Student: Which surface of the target does this nanobody cover? The target is a CD59 glycoprotein-like protein: MERCQYSDRYRTMKFLVLSLALALVFTTGSSLNCHRCVSRHAGQSCDLIMESCKPGKDACAAAKFTRAPFGQYQKCMAMSDCEMLKRNSYIEMKCCDGDMCNTF

The starting nanobody is: QVQLVESGGGLVQAGDSLRLSCAASGRNITFLLMGWFRQAPGKERERVASITAEGGYTDYADSVKGRFTISRDNAKRTLYLQMNTLKPEDTAVYYCAAMYFGEWDYWGQGTQVTVSS

Computed backbone of the complex, before any changes:
Amino acid sequence: MERCQYSDRYRTMKFLVLSLALALVFTTGSSLNCHRCVSRHAGQSCDLIMESCKPGKDACAAAKFTRAPFGQYQKCMAMSDCEMLKRNSYIEMKCCDGDMCNTF
Amino acid sequence: QVQLVESGGGLVQAGDSLRLSCAASGRNITFLLMGWFRQAPGKERERVASITAEGGYTDYADSVKGRFTISRDNAKRTLYLQMNTLKPEDTAVYYCAAMYFGEWDYWGQGTQVTVSS
């Protein structure tokens, strides 16, 4: 009879450990990745690379200036800053929070 | 290039008001998102307020909402922070900043604000 009790406790311990491990993976793997390319002038090229966002930068941005300096950028940004920039009439701005979502 | 120079800091008592100014120079400065940041000793720099290029939209840290007002006058190339009902926890160096290509790249030298009880 004691073997059944030990097996149930072992199975319960296994589920608790697995559940805790899953929680750790979900909480530790939440860094956002974005496209990164900054072109400070019209016609300037840059190599598109991946940027892993630092703490506090929870959005991917894609922006084009419609007036001088006529540049564009793709990069990590705080969502609050990105949403503020969307209100400027001189910038065509996309703000998103999915991995690599900041395509034009 | 953009240059930013803050003024208006000083020593005041709790409950007092203070107005900070930031003189800005450089090409295209009227197109920039601008803001005020602060850094207390031993703490990370935090955003206090920001304002759109055209001045129609503002954003504030929760700790200053209802007490501080950001504004800008693009004709005078000046950013302002009106600080009312000051508290000792508002003691910090205050920085004017401007965002260029999605990054807060331009900073003033900072102005000290000290609020005594």

Tutor: It covers a short helix, the loop after it and neighboring strands. Numbering each chain sequentially, CDR1 and CDR2 meet the target's Met84 to Tyr90, while CDR3 reaches target Asp81 and the strands carrying Phe65, Tyr73 and Lys75. All structures and outcomes here are a model's predictions, plausible but untested by experiment.

Student: Each step is compared with the best design so far, the reference. What do E54A and Y100R do?

Tutor: They are predicted to be tolerated, with no real gain, so the reference stays. Ala54 gives up a hydrogen bond to target Ser89, and Arg100 sits near the like-charged target Arg40, at no evident net cost.

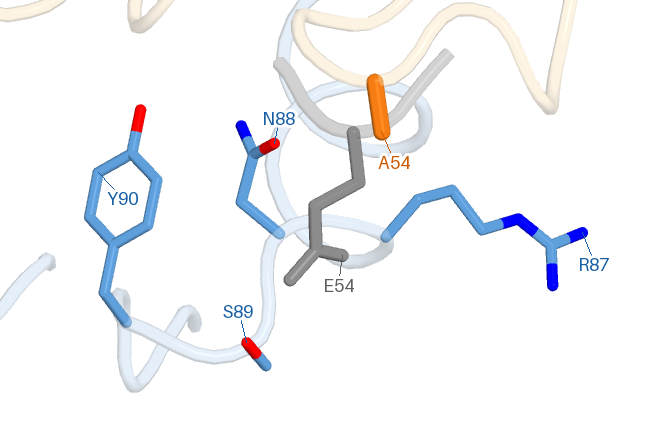
E54A near target Ser89, with the old side chain gray, the new one orange and target residues blue. Only one of the repeated predictions is pictured each time, with dashes for its possible hydrogen bonds; a bond that most other predictions lack is treated as absent in the text.

Student: What about L33S with S50R?

Tutor: The modelled interaction gets stronger, and this becomes the reference. Ser50 only grazed target Met84; Arg50 lies along it, hydrogen-bonds to Ser80's backbone and forms a salt bridge with Asp81. Ser33 trades contact with target Leu85 for a hydrogen bond to Asn88. Either edit could contribute.

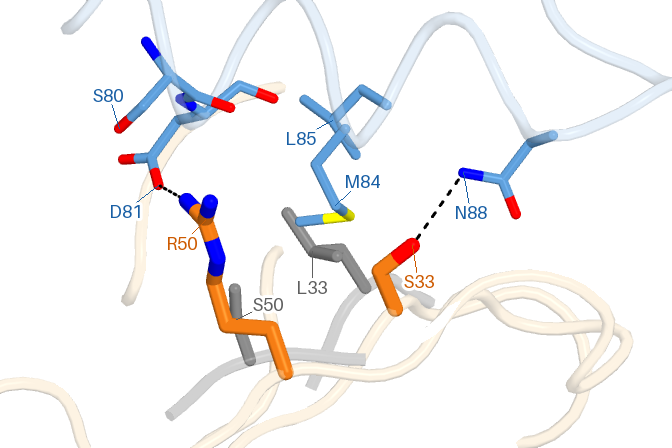
L33S and S50R with target Ser80, Asp81, Met84, Leu85 and Asn88.

Student: And F31Y with G102A?

Tutor: That design ranks lower and is dropped. Tyr31 keeps phenylalanine's contacts with target Arg67 and Tyr90. Ala102 gains a backbone hydrogen bond to target Lys75, but binder Phe101 loses its own, and Met99 and Trp104 ease off target Asp81, suggesting a shifted CDR3.

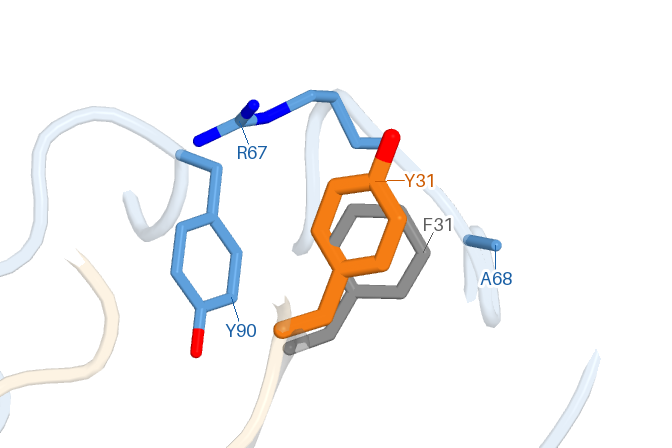
F31Y beside target Arg67, Ala68 and Tyr90.

Student: How do R50S and A53S fare?

Tutor: The nanobody is predicted to bind much more weakly, so neither stays. Ser53 adds hydrogen bonds to target Asn88 and Tyr90, but Ser50 cannot hold Ser80 and Asp81 as arginine did. Binder Trp104 also loses contact with that helix, plausibly compounding the loss.

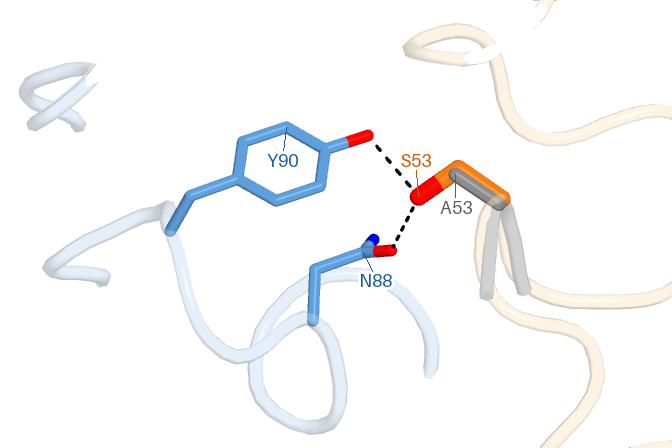
A53S beside target Asn88 and Tyr90.

Student: Suppose we make F101L and G102L.

Tutor: They are predicted to be harmless, leaving the reference unchanged. Leu101 covers less than phenylalanine did, keeping only target Val38 and Tyr73. Leu102 reaches target Ala63, Phe65, Tyr73, Lys75 and Met77, where glycine made little contact, so the two may offset each other.

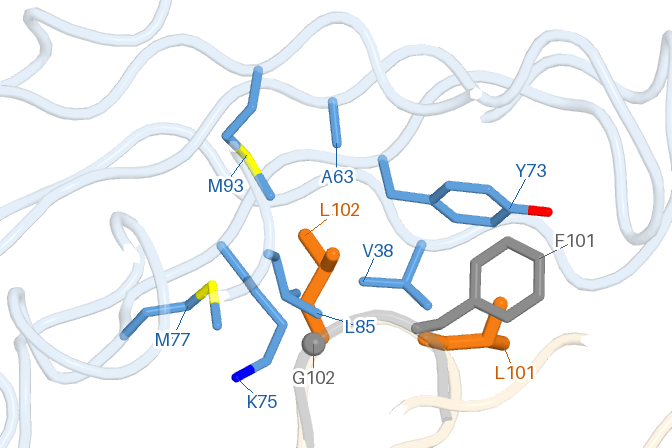
F101L and G102L among target Val38, Ala63, Tyr73, Lys75 and Met77.

Student: What happens with L32D and S33L?

Tutor: This design is predicted to bind more tightly and becomes the reference. Leu32 only brushed target Tyr90; Asp32 nestles among Phe65, Leu85, Tyr90 and Ile91, hydrogen-bonding to Tyr90 and, through its backbone, to Asn88. Those bonds may let a charge suit this greasy spot. The restored Leu33 covers target Met84 and Leu85, so the credit cannot be divided.

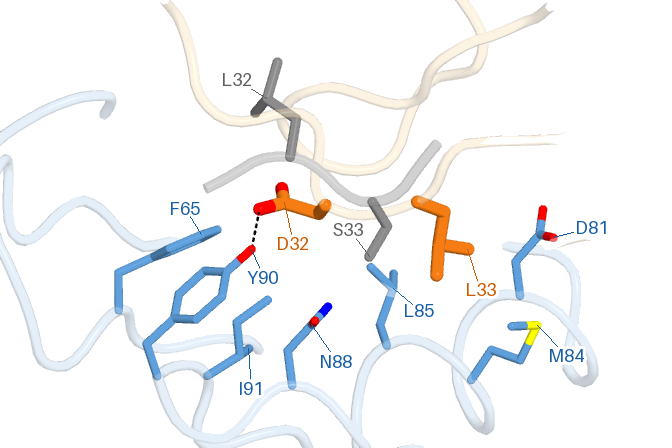
L32D and S33L with target Phe65, Met84, Leu85, Asn88, Tyr90 and Ile91.

Student: Then L33G with E54R?

Tutor: They are predicted to be very damaging and are discarded. Gly33 has no side chain to cover target Met84 and Leu85. Arg54 loses glutamate's hydrogen bonds to target Ser89 and brings positive charge near Arg67. Both could hurt.

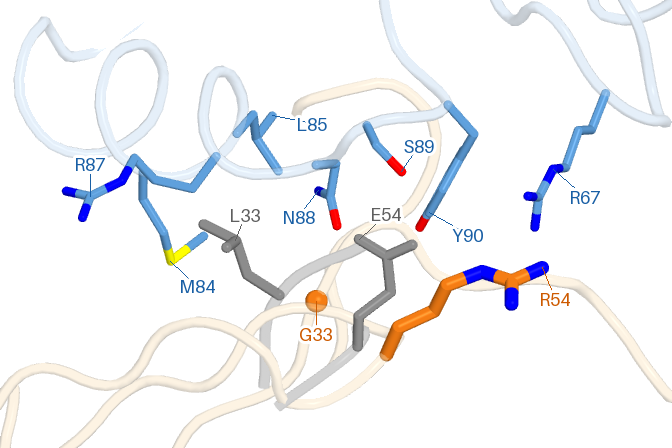
L33G and E54R with target Arg67, Met84, Leu85 and Ser89.

Student: And E54Y with T58L?

Tutor: The modelled interaction gets weaker, so we keep the reference. Position 58 skims target Met84 either way. Tyr54 loses the bonds to target Ser89, and binder Asp32 lies less snugly against target Tyr90. Since alanine was tolerated at 54 earlier, bulk may matter more than the lost bonds.

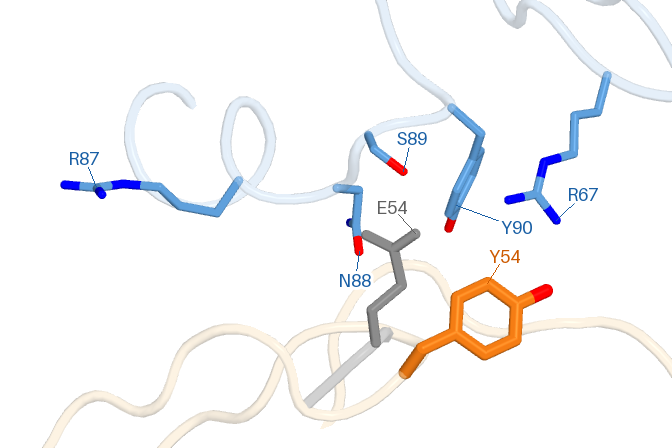
E54Y near target Arg67, Ser89 and Tyr90.

Student: Do T52S and D59E change anything?

Tutor: The design ranks about level and is not adopted. Both positions rested against target Met84 and now only graze it, suggesting those contacts are secondary.

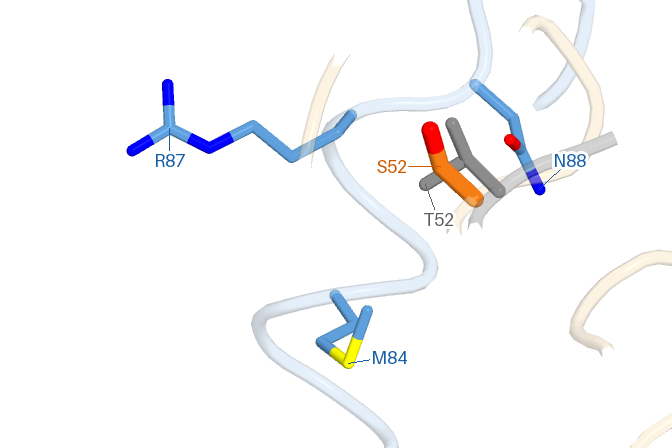
T52S near target Met84, Arg87 and Asn88.

Student: What about F31D and T52R?

Tutor: The pair is predicted to be harmful and is dropped. Arg52 adds hydrogen bonds to target Arg87's backbone and Asn88, and Asp31's backbone bonds to Tyr90. However, binder Asp32 loses its bonds to target Asn88 and Tyr90, which may be worth more.

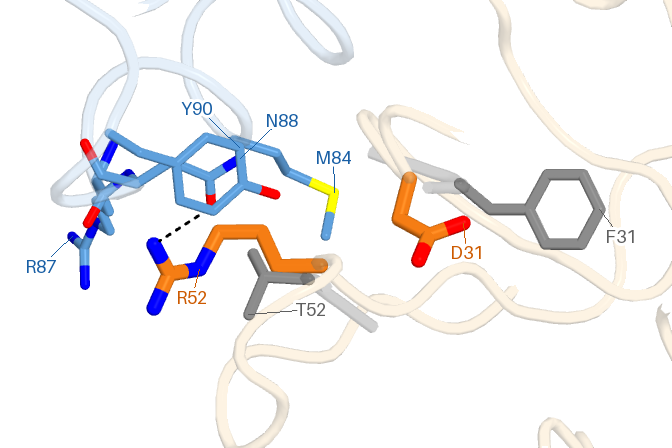
F31D and T52R with target Met84, Arg87, Asn88 and Tyr90.

Student: How about D32A with R50S?

Tutor: It ranks far lower, and the reference stands. Ala32 keeps none of aspartate's steady contacts around target Tyr90, while Ser50 lets go of Ser80 and Asp81. Two sites loosen together, so this step cannot apportion the loss.

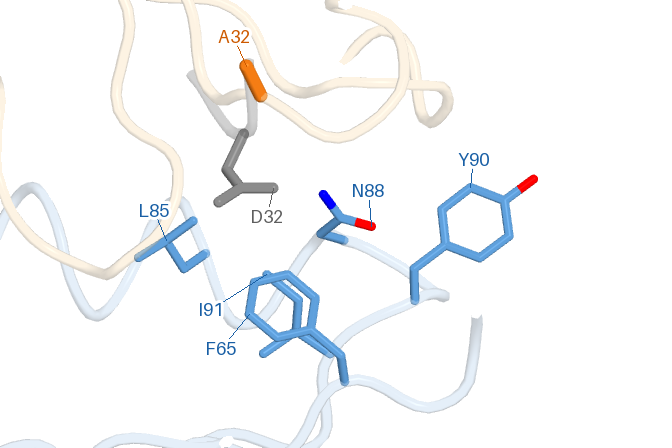
D32A with target Phe65, Leu85, Asn88, Tyr90 and Ile91.

Student: And F31Y paired with G102S?

Tutor: Predicted binding is much weaker, so both are discarded. Tyr31 gains contact with target Arg67 and Tyr90, and Ser102 with Tyr73 and Lys75. Yet binder Asp32 again loses its hydrogen bonds, perhaps displaced by its new neighbor.

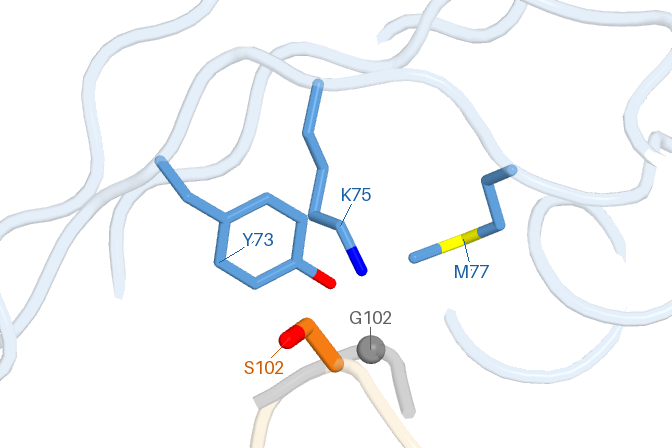
G102S beside target Tyr73, Lys75 and Met77.

Student: What do T52E and W104D do?

Tutor: They are predicted to be tolerated, though not carried forward. Glu52 makes only glancing contact with target Met84. Asp104 replaces tryptophan's hydrogen bond to target Asp81 with like-charge proximity, but takes over binder Glu103's salt bridge to target Lys57, which may compensate.

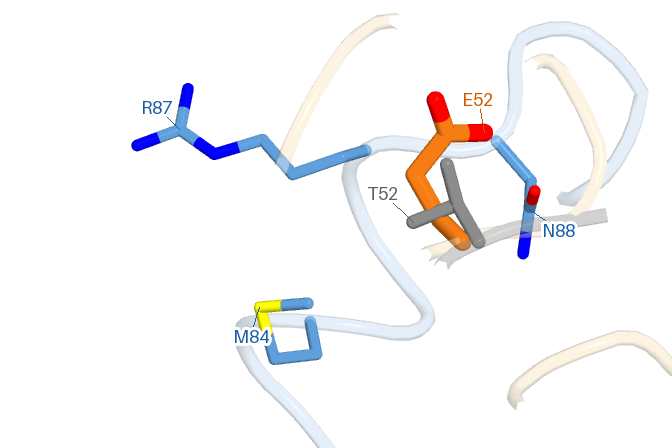
T52E near target Met84, Arg87 and Asn88.

Student: Then F31L with F101W?

Tutor: The modelled interaction is essentially unchanged, and so is the reference. Leu31 gives up a faint contact with target Tyr90. Trp101 keeps phenylalanine's contacts and adds target Ser39 and Gln72, so there seems to be room for a larger ring, without reward.

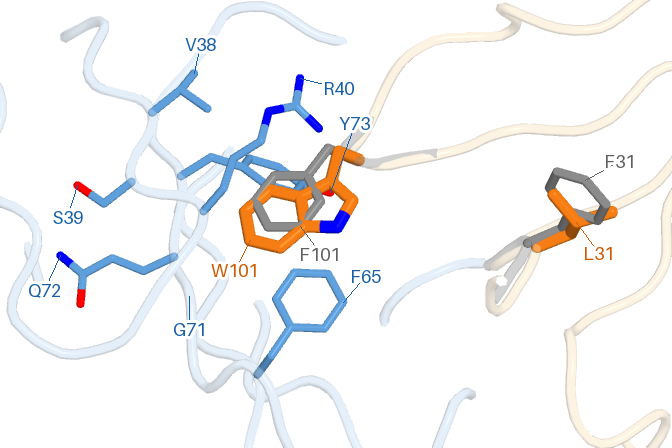
F31L and F101W with target Ser39, Arg40, Phe65, Gln72 and Tyr73.

Student: What of R50S with Y100R?

Tutor: Together they are predicted to be harmless, and the reference stays. Arg100 merely brushes target Pro69. Ser50 loses target Ser80 and Asp81, but the binder's framework Arg47 picks up both. That substitution, absent from the earlier R50S steps, may explain the difference.

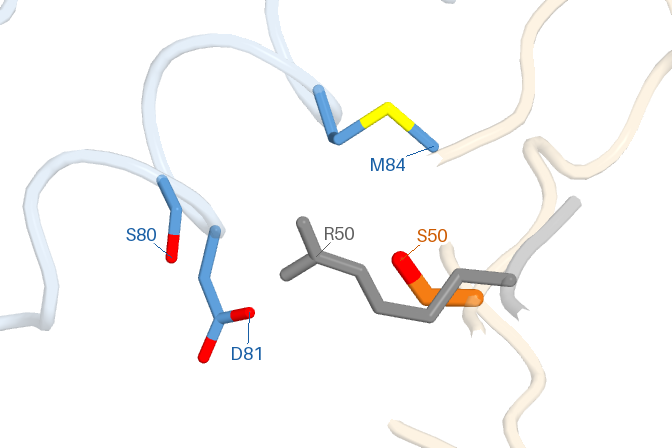
R50S near target Ser80, Asp81 and Met84.

Student: And D32T with R50L?

Tutor: They are predicted to be severely damaging and are dropped. Leu50 keeps only target Met84, though binder Arg47 again pairs with target Asp81. Thr32 loses target Leu85 and Tyr90, and binder Ala53 and Glu54 each lose a hydrogen bond to the target's 88–90 loop. Loosening that loop is the likelier cause.

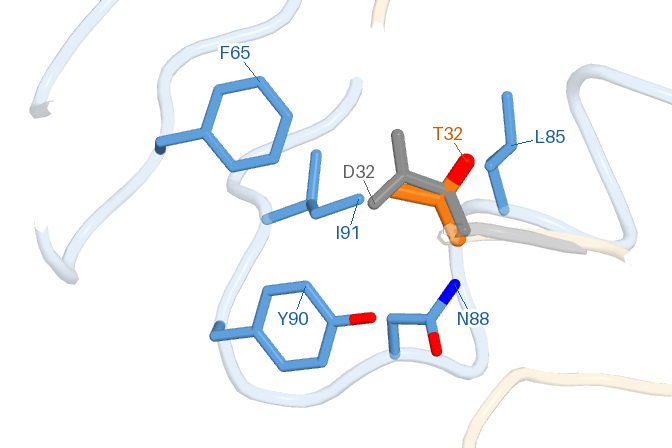
D32T with target Phe65, Leu85, Asn88, Tyr90 and Ile91.

Student: How do T58A and G102N fare?

Tutor: They rank alongside the reference without replacing it. Ala58 remains peripheral. Asn102 meets target Tyr73 and takes over binder Phe101's backbone bond to target Lys75, apparently an even exchange.

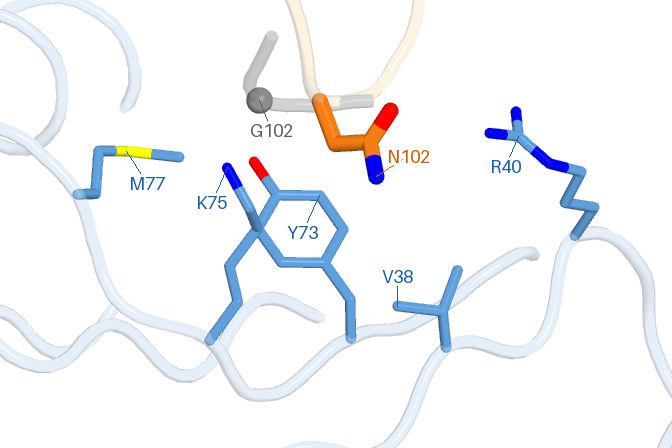
G102N near target Tyr73, Lys75 and Met77.

Student: What about T30E with F101L?

Tutor: Predicted binding hardly moves, so the reference stays. Glu30 gains a salt bridge with target Arg67. Leu101 loses target Phe65 and Gly71 but keeps Arg40, Tyr73 and the backbone bond to Lys75.

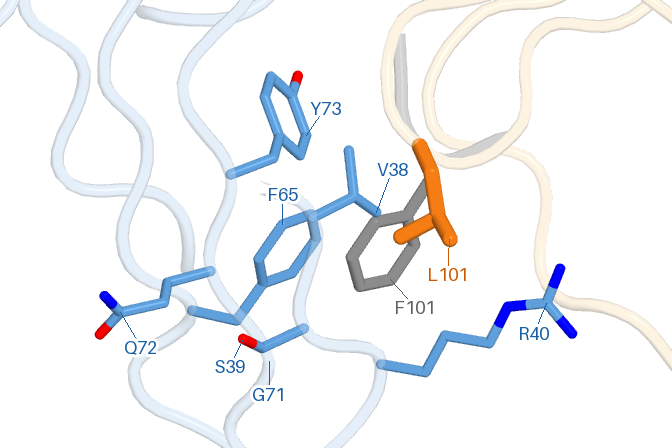
F101L with target Arg40, Phe65, Gly71 and Tyr73.

Student: Which design is best overall?

Tutor: The one from the sixth step, which ranks far higher than the start and has a confidently predicted interface. Its net edits are L32D and S50R: QVQLVESGGGLVQAGDSLRLSCAASGRNITFDLMGWFRQAPGKERERVARITAEGGYTDYADSVKGRFTISRDNAKRTLYLQMNTLKPEDTAVYYCAAMYFGEWDYWGQGTQVTVSS

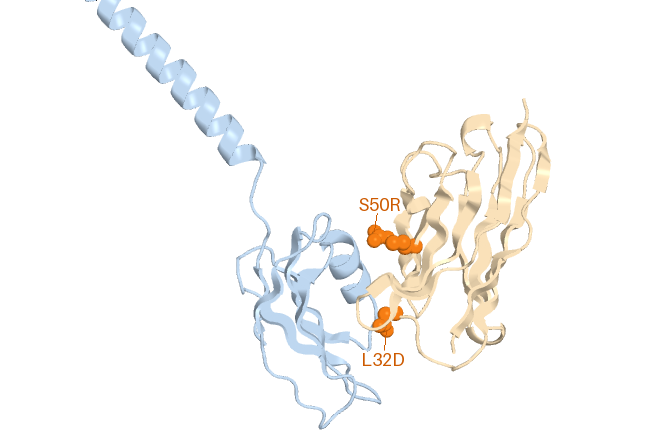
The final complex, with the target pale blue, the binder pale orange and side chains that differ from the start as orange spheres.

Student: So what does this target want from a binder?

Tutor: The predictions favor Asp32 hydrogen-bonded to the target's Asn88 and Tyr90, hydrophobic Leu33 over target Met84 and Leu85, and an arginine reaching target Ser80 and Asp81, from position 50 or sometimes 47. CDR3 covers the strands around target Tyr73 with phenylalanine, tryptophan or leucine at 101, while binder Glu103 pairs with target Lys57 and Lys75.

Because edits came in pairs, the warnings are inferences. The predictions disfavor alanine or threonine at 32, glycine at 33, bulky or positive residues at 54, and tyrosine at 31. Above all, they disfavor gaining new contacts at the expense of Asp32's hold on the target loop.